# Designing a minibinder for a tRNA-binding domain-containing protein

The target is a tRNA-binding domain-containing protein from Candidatus Micrarchaeota.

Target sequence: MATLEDFQKLDLRVGKVIDVQDADTKKPMYVLKIDFGELGIKQAIAGIKPFYTEEEILNKKFIFVVNIEPKKIANVLSECMILAASFNDKEKVVILQPEKDIEIGSKVS

Starting binder: GEEEEKEKKLKSLIKRARDLAQVLARLLKKIDKYSKAVAEFAAQGDNEAAAKTAKKLEVATEAYITNSSDLMEVLEKIRKLQQ

In silico complex, binder last:
């Protein structure tokens, strides 16, 4: 059973995707650059390419966990992770957005 | 101290400005590429491909405009810190 203290260990932020590139990986992935305002610009590798085109995600705000341990994947440093809902063993994958517009870098709780 | 905190803030703003400038350069390359592709597909009569590429161009252009505005704000913050 997770506690409130466990949840509070995650730093969840609103970020704006400002760059989308194809990853040099066997699996269809994007390399994203995300603007978190005063937190700076961070990079993520995300397996959402089968579900989203570049124009569906570029310049839009989504929710990320930003305090995960950075990991190198295919010579690219992944510094944060985009939050998505998946259905039926990834038959559908839907990335999460703020329901109303809000400033980049806003904390999610 | 106070001098050290100002220097850390300045380094952070400079890094952010560099990152934004790199993104803008990539967006300009995309805008050029998509603009040429739209014209090529239209000349070939491939209206579906032209329309899909025009949407990519529209989104890249909007991203360029908003990120350019963000860069200008960062540059102004740097200027004020150096006064």
């Amino acid at each position: 059973m997770a506690t409130l203290e466990d949840f509070q260990k995650l730093d969840l932020r609103v970020g704006k995707v400002i760059d989308v590139q194809d990853a040099d990986t066997k699996k269809p992935m994007y390399v994203l650059k995300i603007d978190f305002g005063e937190l700076g610009i961070k990079q993520a590798i995300a397996g959402i390419k089968p579900f989203y085109t570049e124009e569906e995600i570029l310049n839009k705000k989504f929710i990320f966990v930003v305090n995960i341990e950075p990991k190198k994947i295919a010579n690219v440093l992944s510094e944060c992770m985009i939050l998505a809902a998946s259905f039926n063993d990834k038959e559908k994958v839907v990335i999460l957005q703020p329901e109303k517009d809000i400033e980049i870098g806003s904390k999610v709780s | 101290g106070e001098e050290e905190e100002k220097e850390k803030k300045l380094k952070s703003l400079i890094k952010r400005a560099r990152d934004l400038a790199q993104v803008l350069a990539r967006l300009l390359k995309k805008i050029d590429k998509y603009s040429k592709a739209v014209a090529e597909f239209a000349a070939q009569g491939d209206n579906e491909a032209a329309a899909k590429t025009a949407k990519k161009l529209e989104v890249a252009t909007e991203a360029y405009i908003t990120n350019s505005s963000d860069l200008m704000e960062v540059l102004e913050k740097i200027r004020k810190l150096q006064q």

Nothing here was measured: every structure and every effect on binding is a model's prediction.

## Across both binder helices

Which direction does predicted binding move with proline in place of the binder's Asp19 and methionine in place of its Ala63? The aspartate rests against target Ile41, the alanine against target Leu58 and Asn59.

Sharply downward, and the model cannot place the binder reliably. Proline probably disrupts the first helix, and methionine may crowd a tight spot, but their effects cannot be separated. The starting design remains the current lead.

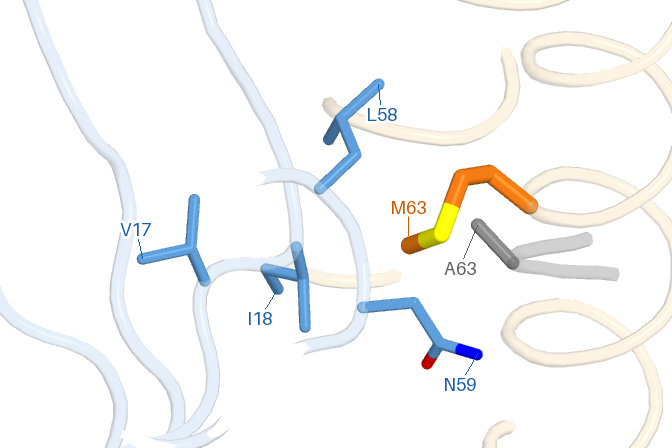
Methionine (orange) in place of Ala63 (gray), with target Val17, Ile18, Leu58 and Asn59 in blue. Each close-up shows one of several predicted models, with close polar atoms joined by dashes; only those that persist from model to model count as bonds in the text.

Is binding gained or reduced with methionine in place of the binder's Arg16 and phenylalanine in place of its Tyr34? The arginine forms a salt bridge with target Asp35 and hydrogen-bonds to the target's Gly37 backbone. The tyrosine hydrogen-bonds to target Glu54.

Greatly reduced, the model predicts. Met16 lies against target Ile41, while Phe34 has no lasting contact. Both edits strip away polar groups that suit the target's carboxylates, a likely reason for the loss.

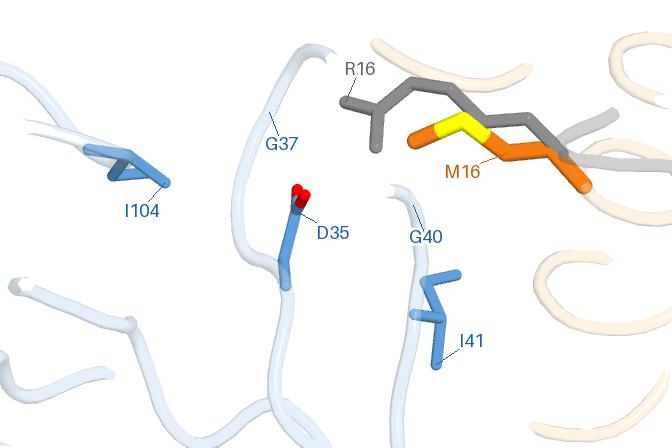
Methionine in place of Arg16, with target Asp35, Gly37 and Ile41.

In what direction, if any, would arginine in place of the binder's Lys15 and glycine in place of its Ala63 move binding? Lys15 only grazes target Ile41, while Ala63 meets target Leu58 and Asn59.

Predicted binding stays about level. Arg15 finds no steady partner, and Gly63 just brushes Asn59. The binder's Val59 backbone takes over from its Thr66 in hydrogen-bonding to target Asn59, and its Asp70 loses a salt bridge with target Lys16. The gain may offset the losses, but neither edit is kept.

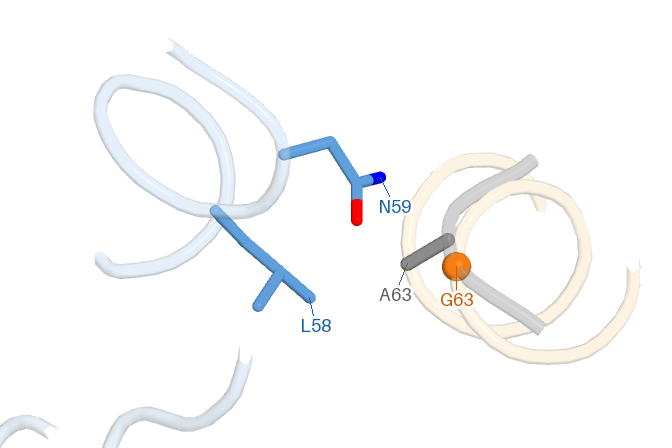
Glycine in place of Ala63, with target Leu58 and Asn59.

True or false: aspartate in place of the binder's Gln22 and phenylalanine in place of its Asp70 would cost some binding. Gln22 skims target Lys33. Asp70 pairs with target Lys16 but sits near the like-charged target Asp35.

True, predicted binding falls. Asp22 makes no stable contact, and Phe70 hardly reaches Asp35. The binder also loses the salt bridge from Lys30 to target Asp19 and the hydrogen bond from Thr66 to target Asn59. Relieving a repulsion apparently cannot make up for this wider loosening.

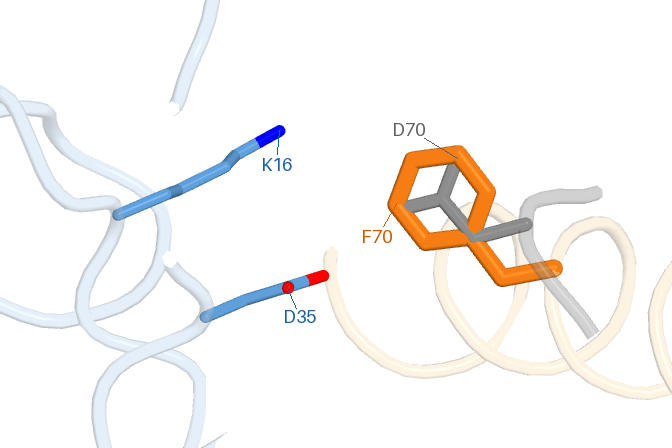
Phenylalanine in place of Asp70, with target Lys16 and Asp35.

Which way does binding go with valine in place of the binder's Leu27 and glutamine in place of its Ala63? Leu27 lightly touches target Ile18 and Leu58, and Ala63 sits against target Leu58 and Asn59.

Downward, in the prediction. Val27 loses touch, although Gln63 meets Leu58 and hydrogen-bonds to target Asp19 and the Ile18 backbone, which the binder's Asn67 now also bonds. Meanwhile, binder Val23 leaves Ile18, and binder Lys30 and Tyr34 lose their hydrogen bonds to the target's Val20 backbone and Glu54. The longer glutamine may win its bonds by displacing the first helix.

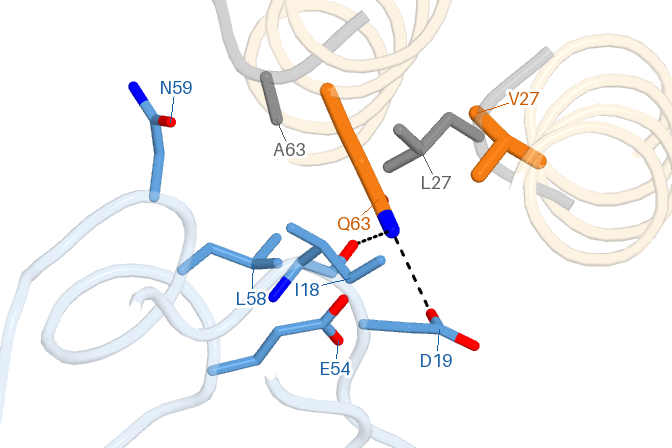
Glutamine in place of Ala63 and valine in place of Leu27, with target Ile18, Asp19, Leu58 and Asn59.

## Around target Asp35 and Glu54

Is binding gained or reduced with tyrosine in place of the binder's Arg16 and asparagine in place of its Lys30? Arg16 engages target Asp35 and Gly37. Lys30 forms salt bridges with target Asp19 and Glu54 and hydrogen-bonds to the Val20 backbone.

Neither; computed binding is about unchanged, and the current lead stands. Tyr16 hydrogen-bonds to Asp35 and lies against target Gly40 and Ile41, while Asn30 scarcely touches Glu54. Either the ring's contacts compensate, or the lysine matters less than it appears to.

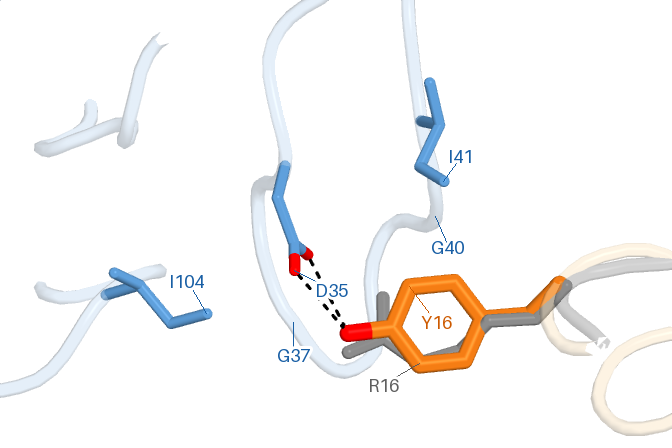
Tyrosine in place of Arg16, with target Asp35, Gly40 and Ile41.

Would proline in place of the binder's Lys30 and serine in place of its Val59 move binding, and in what direction? Lys30 links target Asp19, Val20 and Glu54, and Val59 leans on target Glu55 and Leu58.

Far downward, according to the model. Pro30 has no lasting contact, Ser59 keeps only Glu55, and the binder's Arg16 and Tyr34 lose their hydrogen bonds to target Gly37 and Glu54. Since the asparagine candidate held level without the lysine, helix distortion by proline or lost hydrophobic cover for Leu58 seems the likelier cause.

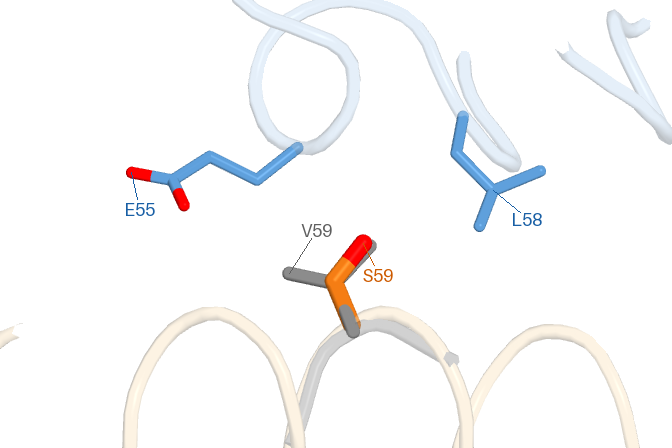
Serine in place of Val59, with target Glu55 and Leu58.

True or false: leucine in place of the binder's Arg16 and alanine in place of its Val23 would weaken binding. Arg16 holds target Asp35 and Gly37, while Val23 nestles against target Ile18 and Asp19.

True, and the predicted loss is large. The binder adopts a different pose, with Leu16 against target Ile18, Asp19 and Lys33, and Ala23 against target Ile41. Removing a polar anchor while shrinking a hydrophobic contact plausibly leaves too little to fix the helix in position.

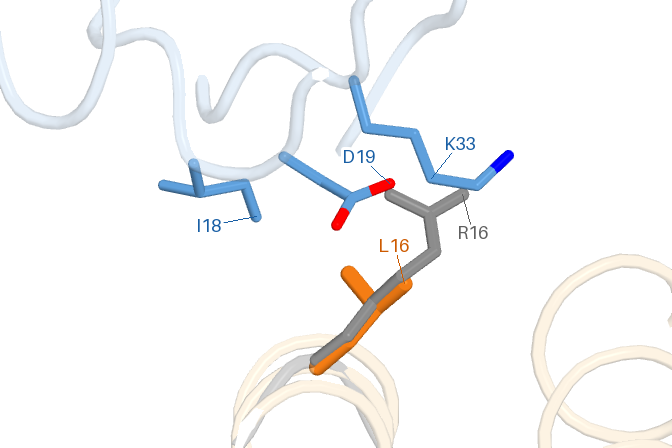
Leucine in place of Arg16, with the old binder overlaid on the new pose beside target Ile18, Asp19 and Lys33.

## Along the target's strands

Which direction does binding move with threonine in place of the binder's Ala63 and tryptophan in place of its Asp70? Ala63 touches target Leu58 and Asn59, and Asp70 pairs with target Lys16.

Steeply downward, by the model's estimate. Thr63 keeps the alanine's neighbors and adds target Ile18, while Trp70 trades the salt bridge for contact with target Ile104. Every candidate that enlarges position 63 has fared worse, suggesting limited room, though the bulky tryptophan could also be responsible.

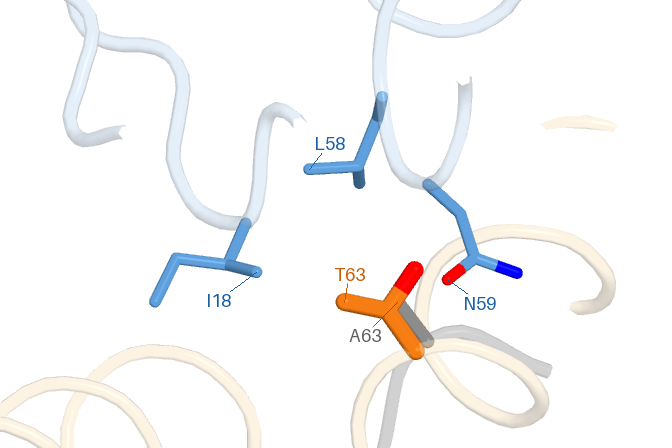
Threonine in place of Ala63, with target Ile18, Leu58 and Asn59.

Is binding gained or reduced with phenylalanine in place of the binder's Arg26 and lysine in place of its Glu62? Arg26 forms a salt bridge with target Asp19, and Glu62 grazes target Asn59.

Heavily reduced, in the prediction. Phe26 only skims target Asp19 and Gln21, and Lys62 remains marginal. A nonpolar ring probably suits these polar neighbors poorly, although the charge reversal at 62 may contribute.

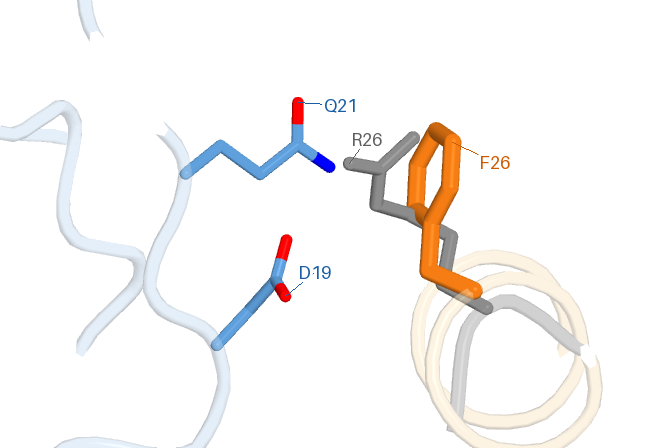
Phenylalanine in place of Arg26, with target Asp19 and Gln21.

In what direction, if any, would arginine in place of the binder's Lys15 and methionine in place of its Arg26 shift binding? Lys15 brushes target Ile41, and Arg26 pairs with target Asp19.

A long way downward, the model says. Arg15 again lacks a steady partner. Met26 rests against target Gln21, and binder Val23 loses contact with target Asp19. Because Arg15 appeared earlier in a level candidate, suspicion falls on methionine, which offers that aspartate no good polar partner.

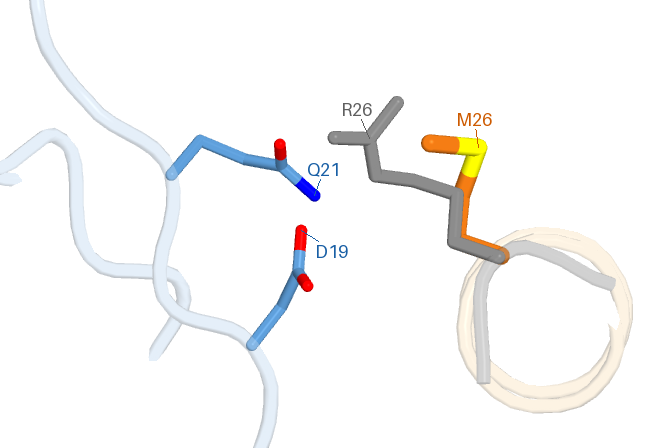
Methionine in place of Arg26, with target Asp19 and Gln21.

## The helix bearing target Glu55, and the periphery

True or false: leucine in place of the binder's Arg16 and tyrosine in place of its Lys55 would cost some binding. Arg16 bonds to target Asp35 and Gly37, while Lys55 hardly reaches target Glu55.

True, modelled binding drops. Tyr55 settles against Glu55 and Leu16 against target Ile41, but binder Tyr34 loses its bond to target Glu54. As with methionine at 16, a nonpolar side chain leaves Asp35 unpartnered, which may explain the decline.

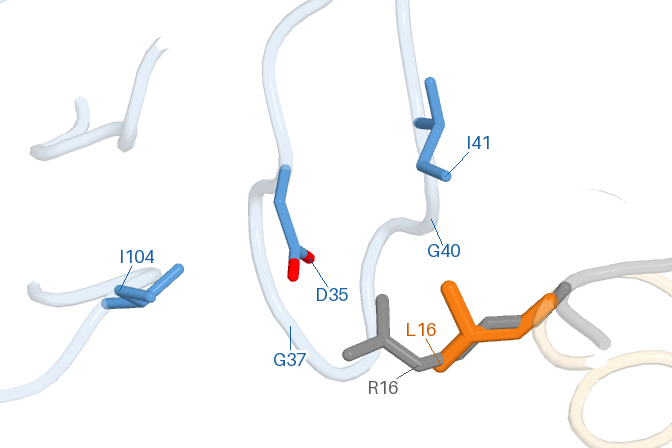
Leucine in place of Arg16, with target Asp35, Gly37 and Ile41.

Which direction does binding move with histidine in place of the binder's Lys55 and aspartate in place of its Thr66? Lys55 grazes target Glu55, and Thr66 hydrogen-bonds to target Asn59.

Upward, the model predicts, so this candidate becomes the current lead and both edits carry forward. His55 makes fuller contact with Glu55, and Asp66 preserves the bond to Asn59. A carboxylate may accept that hydrogen bond more strongly, or the closer fit at 55 may help; neither edit is tested alone.

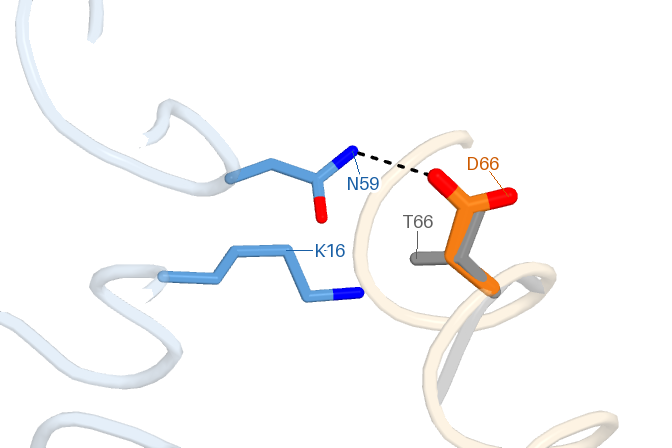
Aspartate in place of Thr66, with target Lys16 and Asn59.

Is binding gained or reduced with arginine in place of the binder's Lys6 and tyrosine in place of its Phe41? Neither original residue touches the target consistently.

Neither; predicted binding roughly matches the current lead's. The replacements also stay clear of the target, as one might expect of conservative edits outside the interface, and are dropped.

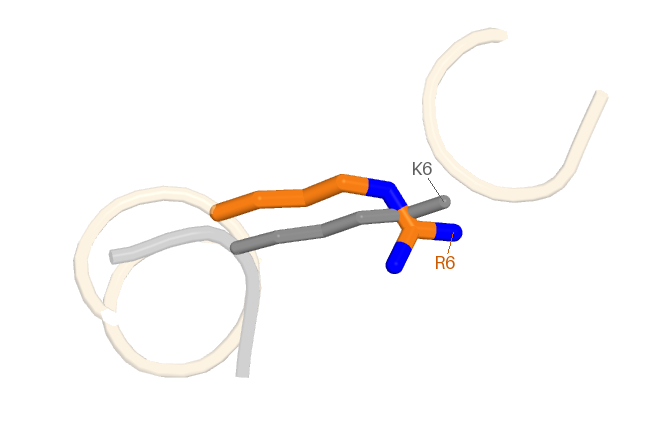
Arginine in place of Lys6, with no target residue near enough to draw.

Where, if anywhere, would arginine in place of the binder's Lys56 and alanine in place of its Lys77 move binding? Lys56 lies against target Glu55, and Lys77 has no regular partner.

Essentially nowhere, in the model, so the current lead stays. Arg56 forms a salt bridge with Glu55, while Ala77 remains out of contact. The new charge pair may add little because water competes for both partners.

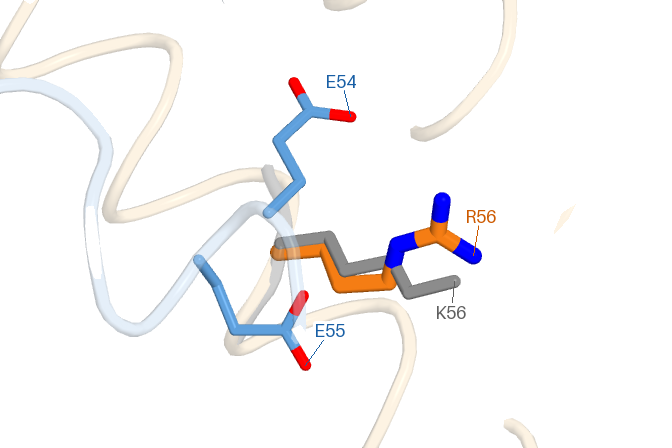
Arginine in place of Lys56, with target Glu54 and Glu55.

## From target Gln21 to Leu58

True or false: serine in place of the binder's Arg26 and valine in place of its Ala60 would sacrifice some binding. Arg26 pairs with target Asp19 but lies near the positive target Lys33. Ala60 just reaches target Leu58.

False; predicted binding improves, and this candidate becomes the current lead. Ser26 hydrogen-bonds to target Asp19 and Gln21, and Val60 fits against Leu58. The gain comes despite binder Arg16 leaving target Gly37 and binder Asp70 losing target Lys16. Unlike phenylalanine or methionine, serine removes the like charge while still bonding to Asp19. That, the added hydrophobic contact, or both could explain the result.

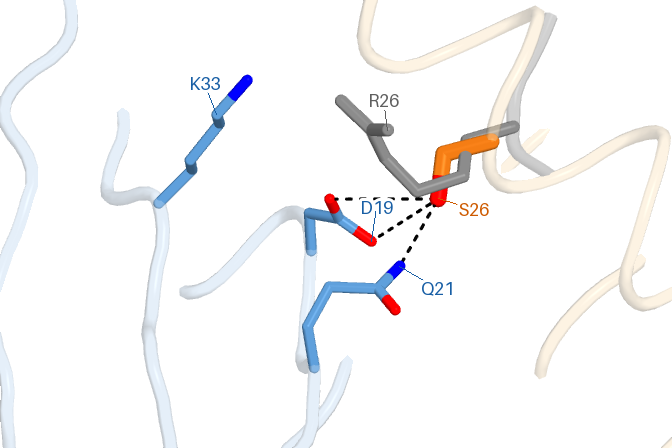
Serine in place of Arg26, with target Asp19, Gln21 and Lys33.

Which way does binding go with arginine in place of the binder's Lys56 and aspartate in place of its Glu62? Lys56 rests against target Glu55, and Glu62 skims target Asn59.

Nowhere much; computed binding stays about flat, and neither edit is kept. Arg56 keeps its contact with Glu55 and adds a salt bridge, while Asp62 remains peripheral. Again, this charge pair seems to earn little.

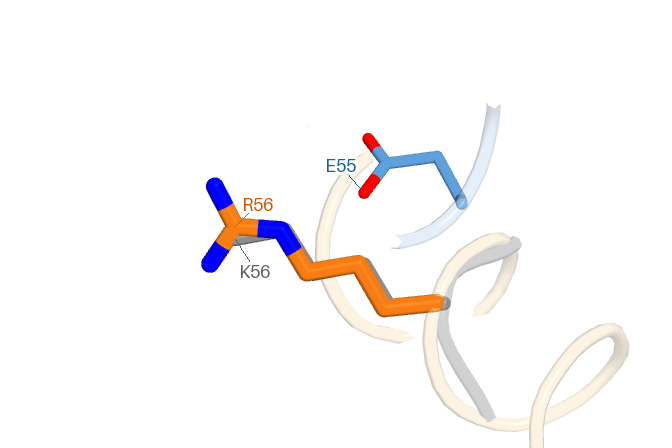
Arginine in place of Lys56, with target Glu55.

## What the target wants

The best design overall adds Ser26, His55, Val60 and Asp66 to the start. It is predicted to bind better, with a confidently modelled interface.

Final binder: GEEEEKEKKLKSLIKRARDLAQVLASLLKKIDKYSKAVAEFAAQGDNEAAAKTAHKLEVVTEAYIDNSSDLMEVLEKIRKLQQ

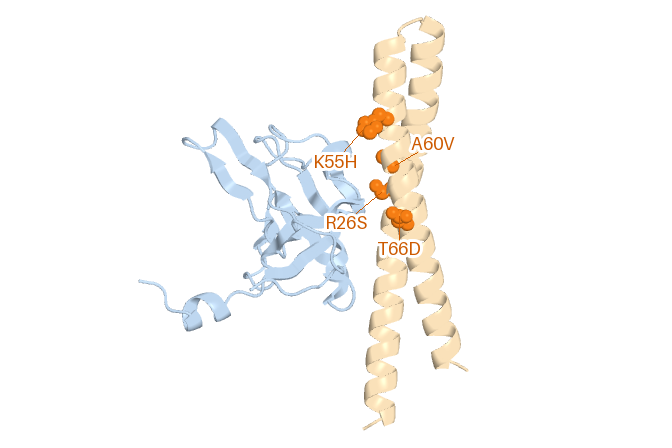
The final complex, with the target pale blue, the binder pale orange and the changed side chains as orange spheres.

The predictions favor modest hydrophobic contacts surrounded by polar partners, though paired edits make each position's role an inference. Binder Leu20 covers target Ile41, Val23 covers target Ile18, and Val59 and Val60 cover target Leu58. Binder position 63, beside that leucine, appears best kept small.

On the binder's first helix, the model favors hydrogen-bond donors: arginine or perhaps tyrosine at 16 for target Asp35, serine at 26 for target Asp19 and Gln21, and tyrosine at 34 for target Glu54. Lys30 links target Asp19 and Glu54 but may be replaceable. On the second helix, the favored pairing is histidine at 55 against target Glu55 with aspartate at 66 bonding to target Asn59.

The predictions argue against prolines within the binder's helices, nonpolar side chains at 16 or 26, larger residues at 63 and aromatic rings at 70. Salt bridges alone are a poor guide: adding one at 56 leaves predicted binding level, while the best design does without those at 26 and 70.